Target, UPF0235 protein HQ492_10785 from Chromatiales (possibly one domain of it): MSVRVHPRARHDEVVGVKDGHLHIRTTVPPTDGKANKAVTRMLADYLKIAPSRLTLLRGDSQRNKQFLIRV

Starting design, a 94-residue minibinder: DNKNPLFFEVIIDKKLITKDELKEIIEKVIEKEGASDGVSVRVEPVEEKGKENELNLEISKLKSVDDKILQRVLSKVLKELEPYNVLFLLNIPQ

Predicted structure:
Amino acid sequence: MSVRVHPRARHDEVVGVKDGHLHIRTTVPPTDGKANKAVTRMLADYLKIAPSRLTLLRGDSQRNKQFLIRV
Amino acid sequence: DNKNPLFFEVIIDKKLITKDELKEIIEKVIEKEGASDGVSVRVEPVEEKGKENELNLEISKLKSVDDKILQRVLSKVLKELEPYNVLFLLNIPQ
Repeated sequence: MSVRVHPRARHDEVVGVKDGHLHIRTTVPPTDGKANKAVTRMLADYLKIAPSRLTLLRGDSQRNKQFLIRV
Repeated sequence: DNKNPLFFEVIIDKKLITKDELKEIIEKVIEKEGASDGVSVRVEPVEEKGKENELNLEISKLKSVDDKILQRVLSKVLKELEPYNVLFLLNIPQ
């Protein structure tokens, strides 16, 4: 699953799907490890699964992130 | 071009679920959420030896349909697939 992160937003928000990406806004910088944790938690809440079921595979320090989802 | 697709690679255990059963489960969720006219699913096998358990999955929403509807569909699909030990890997669009 591909996620596009919009950093330094005024609010944390899952925006929606566009151009094959789920767009997530976050208040944290994109290169901070805290941003990855925040995005993982937001995606887990969006999908209504435990955060432990998500693994970030690509884009650790980038805006485009790829996730593995274990159901 | 009136749709917003999400792409997944999916790994199934064929002892637990087939491609057709996976597609049917997703279609039933879409129907139960009242989204049949605005959300669609496409499931295709990966046509490669050694990848018999891998599928290309596309779940698409019309741009006019509320993103919260897609969210509900995705959440319920994941819940319905829990017994089948399905793995989802998001495709990077080209």

The site combines strands and a helix. The binder's strand 4 runs along target Q66 to R70, its helix 2 lies against target Y46 to K48, and its strand 1 reaches target V17 and H21. All structures and outcomes here are computed, and nothing has been measured. Each trial makes replacements in the binder and is compared with the parent sequence, the best design up to that point.

Trial 1 is P5→Y in strand 1, where the proline only grazes target V17 and G20. The replacement is predicted to be neutral. Y5 makes a backbone hydrogen bond with target G20, but this brings no clear advantage, and the parent stays.

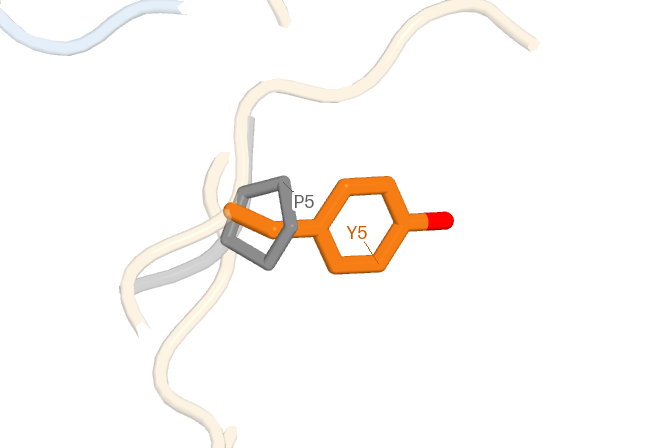
P5→Y, with no target residue near enough to draw; close-ups show old side chains in gray, new ones in orange and target residues in blue. The close-ups each come from a single predicted structure, whose polar contacts are dashed; only those that persist from model to model count as bonds in the text.

Trial 2 is Q71→R + F88→Y. Q71, in helix 2, rests on target Y46 and hydrogen-bonds to its backbone; F88, in strand 4, pairs with the target I69 backbone and contacts I69 and V71. The pair is expected to reduce affinity and is dropped. R71 adds a salt bridge to target D45 and Y88 keeps the old contacts, but binder V86 loses its backbone bond to target V71. A hydroxyl may suit these nonpolar neighbors poorly, though either replacement could be responsible.

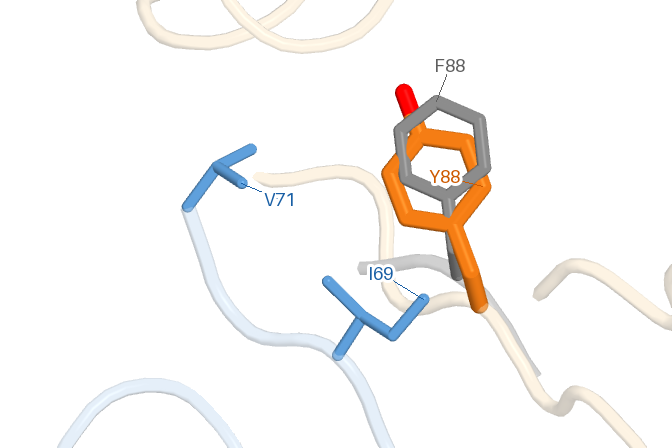
F88→Y beside target I69 and V71.

Trial 3 combines P5→K + L87→E. P5 is marginal to the interface, and L87, in strand 4, lies against target R70. Predicted affinity is essentially unchanged, so the parent stands. K5 makes the same backbone bond as Y5, while E87 contacts target R70 without forming a salt bridge, despite the opposite charges.

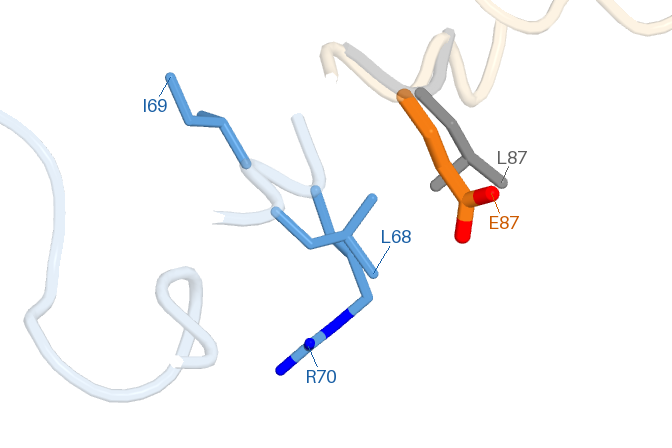
L87→E with target L68, I69 and R70.

Trial 4 makes L78→Y + E82→R in helix 2. L78 sits against target L47, I69 and V71, and E82 skims target R53 and V71. This is predicted to be strongly deleterious and is discarded. The binder can no longer be placed reliably. Tyrosine may crowd the hydrophobic patch, or arginine may repel target R53.

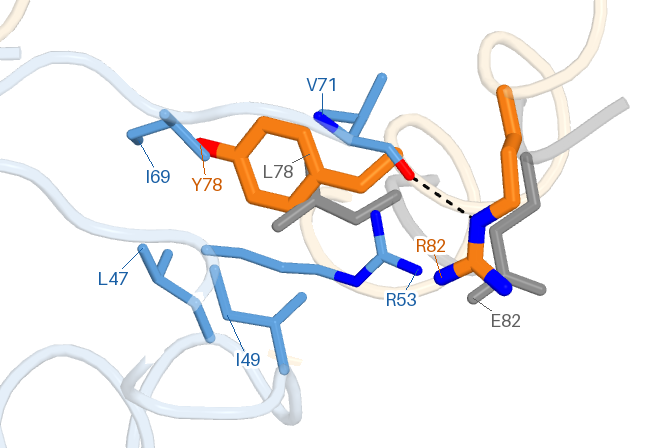
L78→Y + E82→R with target L47, I49, R53, I69 and V71.

In trial 5, L81→F alters a helix 2 residue at the fringe of target V71. The predicted effect is neutral, and the leucine stays. The ring remains just as peripheral. Binder S75 trades its hydrogen bond to target L47 for packing, and binder V86 loses its backbone bond, at no evident cost.

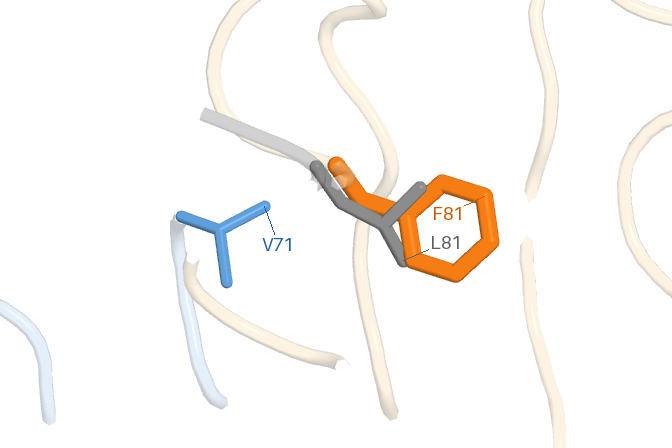
L81→F near target V71.

Trial 6 is F88→L + L90→I, both in strand 4. F88 covers target I69 and V71, while L90 touches target M1 and S2 and bonds through its backbone to Q66. The pair is expected to enhance affinity and enters the parent sequence. L88 preserves the old contacts, and I90 pairs with the target F67 backbone and leans on I69. Beta-branched isoleucine favors strands and may improve the pairing, although its contribution cannot be separated from that of L88.

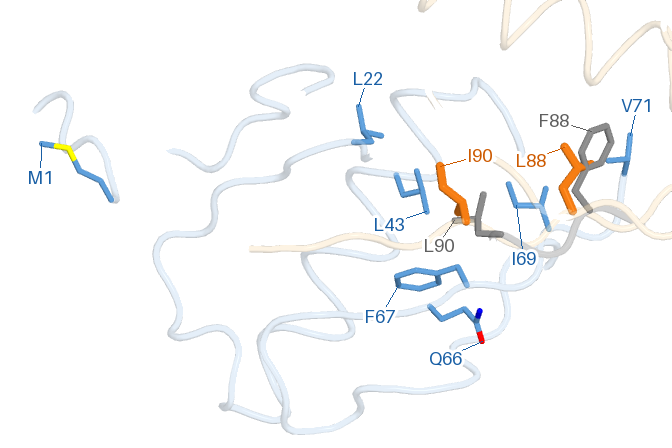
F88→L + L90→I among target M1, L22, L43, Q66, F67, I69 and V71.

Trial 7 is D67→M in helix 2, where the aspartate lies just off target V15, G16, V17 and Y46. It is predicted to be deleterious and is not kept. M67 settles against target G16, V17 and Y46 and bonds to Y46 through its backbone. These added contacts do not explain the loss.

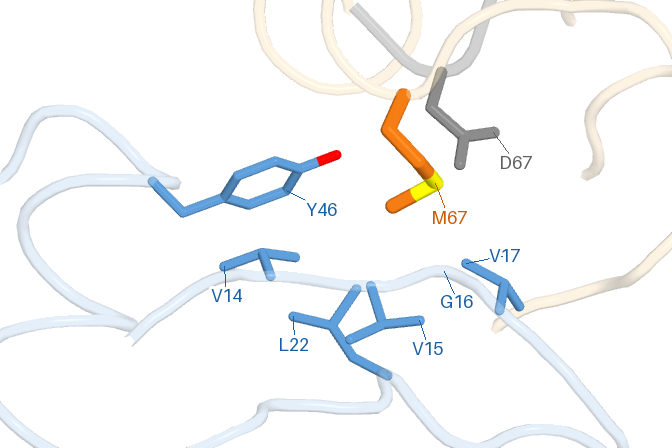
D67→M with target V14 to V17, L22 and Y46.

Trial 8 joins S75→D + L89→Y. S75, in helix 2, hydrogen-bonds to the target L47 backbone and touches K48; L89, in strand 4, rests on target L68. Affinity is expected to fall sharply, and both are rejected. No dependable binding arrangement emerges. A carboxylate may fit poorly so near the target backbone, or the ring may obstruct strand pairing.

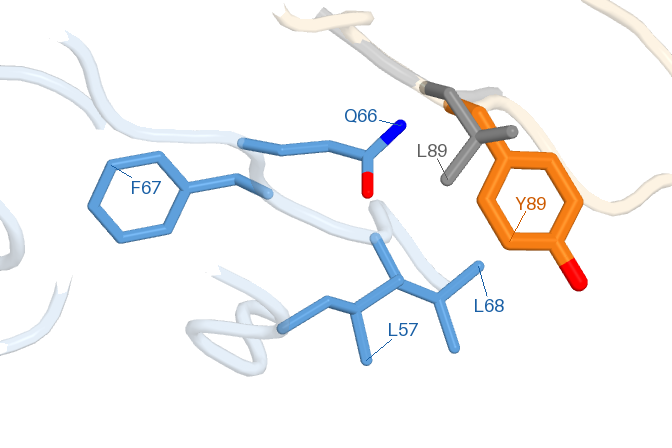
L89→Y with target L57, Q66, F67 and L68.

Trial 9 is L87→N + P93→I in strand 4. L87 contacts target R70, and P93 contacts target H21 and H23. This is predicted to be strongly beneficial, and both are carried forward. N87 touches target L68 as well as R70. I93 keeps the histidine contacts, reaches target N64 and forms backbone bonds with L22 and I24, while binder Q94 gains hydrogen bonds to target T26 and V28. Removing proline frees a backbone NH and plausibly extends the strand pairing, though N87 may share the credit.

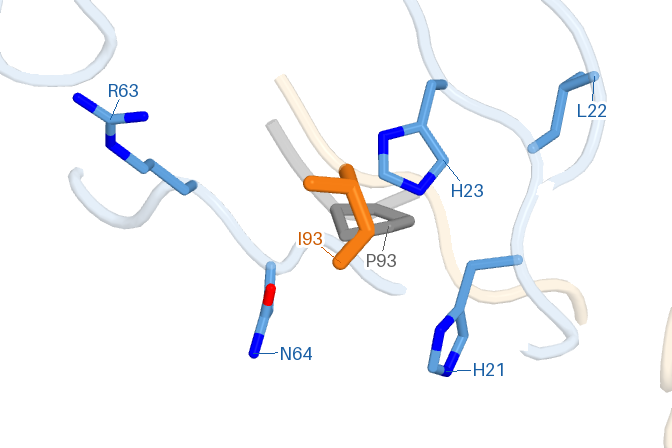
P93→I with target H21, L22, H23, R63 and N64.

Trial 10 makes L88→Y + I92→R, again in strand 4. L88 contacts target I69 and V71; I92 nestles among target L22, I24, L43 and F67 and pairs with the K65 backbone. The pair is expected to reduce affinity greatly and is dropped. The binder shifts, R92 leaves the hydrophobic cluster, and Y88 loses target V71. The cost of burying a charge is a likely cause, but tyrosine may contribute.

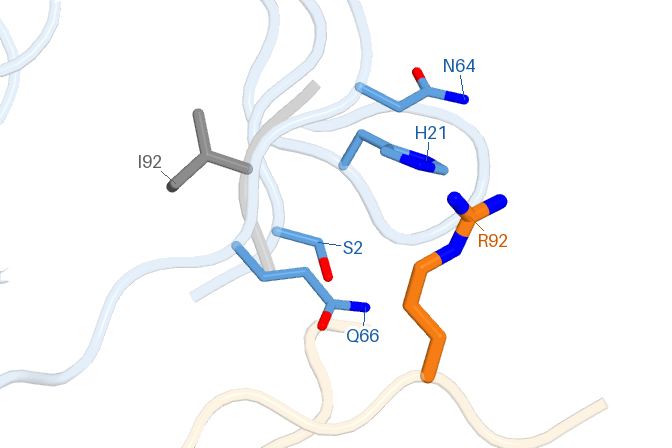
I92→R with target S2, H21, N64 and Q66, the old binder superposed on the new pose.

Trial 11 pairs L81→I + L88→A. L81 scarcely reaches target V71, whereas L88 lies on both I69 and V71. The result is predicted to be strongly deleterious, and the parent remains. I81 now contacts target V71, but A88 does not, although it retains its backbone bond. Alanine probably leaves this patch underfilled, and a branched residue at 81 may also strain the helix.

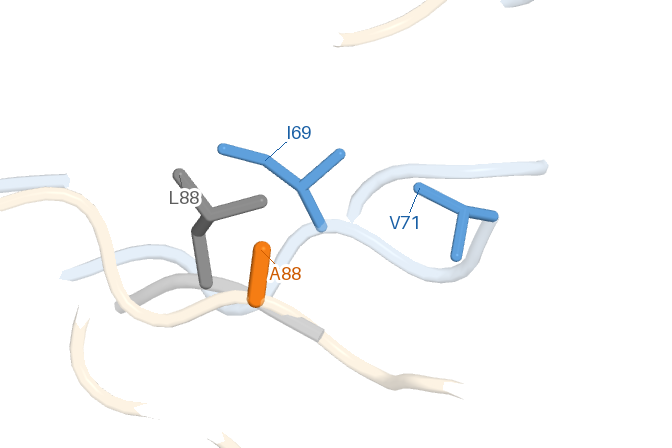
L88→A beside target I69 and V71.

Trial 12 is Q94→Y at the binder's C-terminus. Q94 hydrogen-bonds to target T26 and the backbones of V28 and R63, and touches P30, V39 and K65. The replacement is expected to reduce affinity and is set aside. Y94 reaches target I24 and A35 but gives up the bonds to T26 and V28, which suggests that the amide is worth more than the extra nonpolar surface.

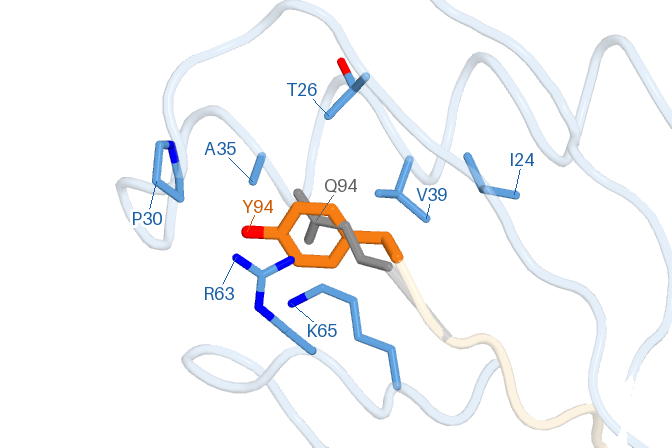
Q94→Y among target I24, T26, P30, A35, V39, R63 and K65.

Trial 13 returns to D67→M, with the aspartate still on the margin of target V15 to V17 and Y46. It is predicted to be beneficial and joins the parent sequence. M67 lies on target G16 and V17 and bonds through its backbone to Y46, now without packing against it, and binder I90 gains contact with target L22. The parent differs from that of trial 7 only by L87→N + P93→I, so the longer strand pairing may position the helix to profit from a nonpolar side chain.

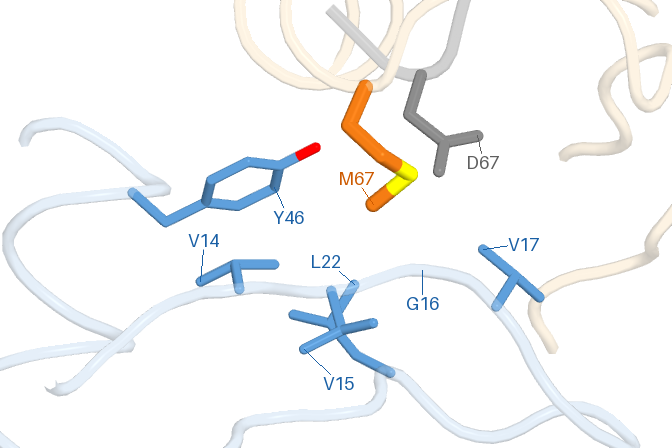
D67→M with target V14 to V17, L22 and Y46.

Trial 14 is L6→I in strand 1, where leucine contacts target V17, H21 and L22. A large drop in affinity is predicted, so leucine is retained. I6 holds no consistent target contact, and binder N4 loses target V17. The two side chains are isomers, so shape is the likely issue: leucine branches farther from the backbone.

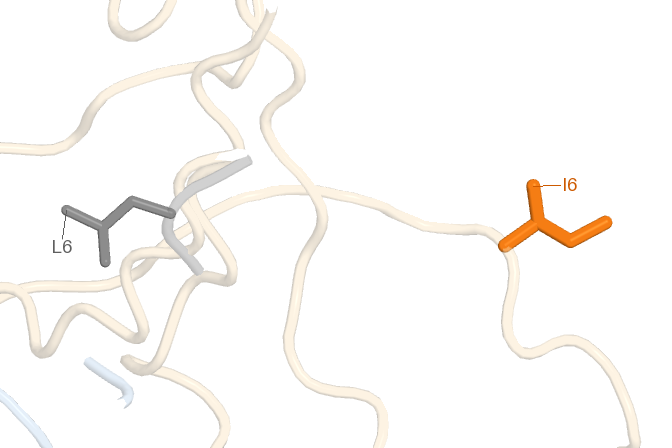
L6→I, the old binder superposed on the new pose, with no target residue near enough to draw.

Trial 15 combines L74→P + I93→T. L74, in helix 2, rests on target L47; I93 contacts target H21 and H23 and pairs with L22 and I24. This is predicted to be strongly deleterious and is discarded. P74 touches target M1 and Y46 instead, and T93 switches its backbone pairing to target V3 and R4. Proline may distort the helix, and threonine offers less nonpolar surface; either could rearrange the interface.

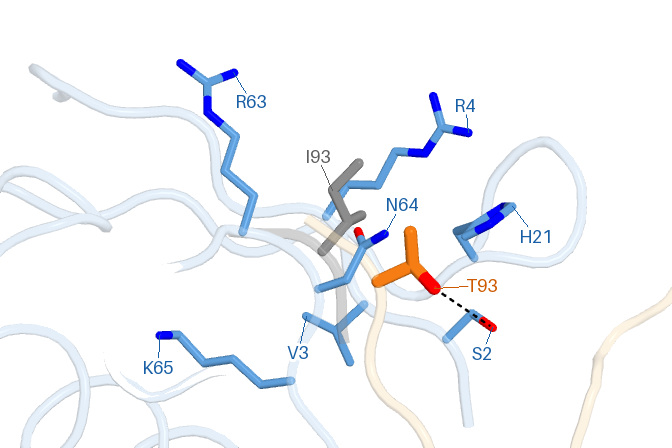
I93→T with target S2, V3, R4, H21 and R63 to K65.

Trial 16 is S75→F in helix 2, where serine touches target K48. It is expected to reduce affinity markedly and is not adopted. F75 still contacts K48, but binder N4 loses target V17 and binder Q94 loses a hydrogen bond to target R63. These distant changes suggest that the bulky ring nudges the whole binder.

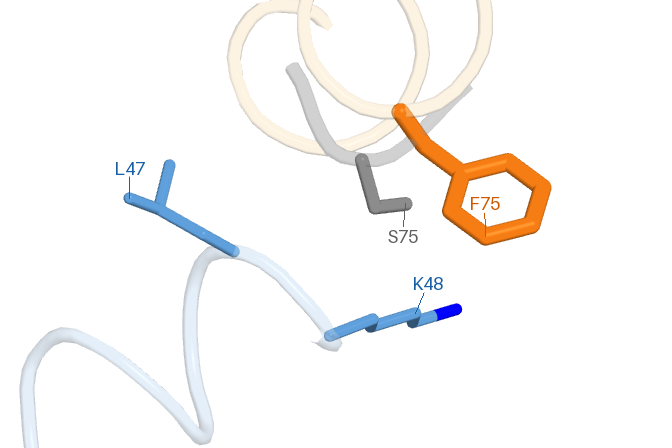
S75→F beside target L47 and K48.

The best design comes from trial 13 and carries D67→M + L87→N + F88→L + L90→I + P93→I. It has a confidently modelled interface and is expected to bind far better than the start.

Final design: DNKNPLFFEVIIDKKLITKDELKEIIEKVIEKEGASDGVSVRVEPVEEKGKENELNLEISKLKSVDMKILQRVLSKVLKELEPYNVNLLINIIQ

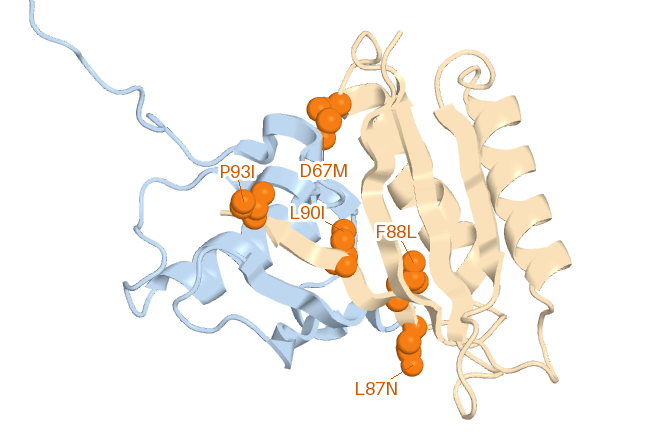
The whole final complex, with the target pale blue, the binder pale orange and the side chains that differ from the start as orange spheres.

The predictions favor a binder whose strand 4 pairs with the target backbone along K65 to I69 and continues onto L22 and I24. Aliphatic side chains suit this strand: L88 against target I69 and V71, I90 and I92 against target L22, L43 and F67, and I93 beside target H21 and H23. Binder position 87 accepts polar residues, and 94 favors glutamine for its bonds to target T26 and V28.

On the flanks, the favored binder residues are leucine at 6 for target V17, H21 and L22, leucines at 74 and 78 for target L47, and a small serine at 75. Methionine at 67 is predicted to help only in the design with the extended strand pairing. The predictions argue against isoleucine at 6, phenylalanine at 75 and tyrosine at 94. With less certainty, since these were tested in pairs, they also disfavor charge at 92, alanine or tyrosine at 88, tyrosine at 78 and proline at 74 or 93.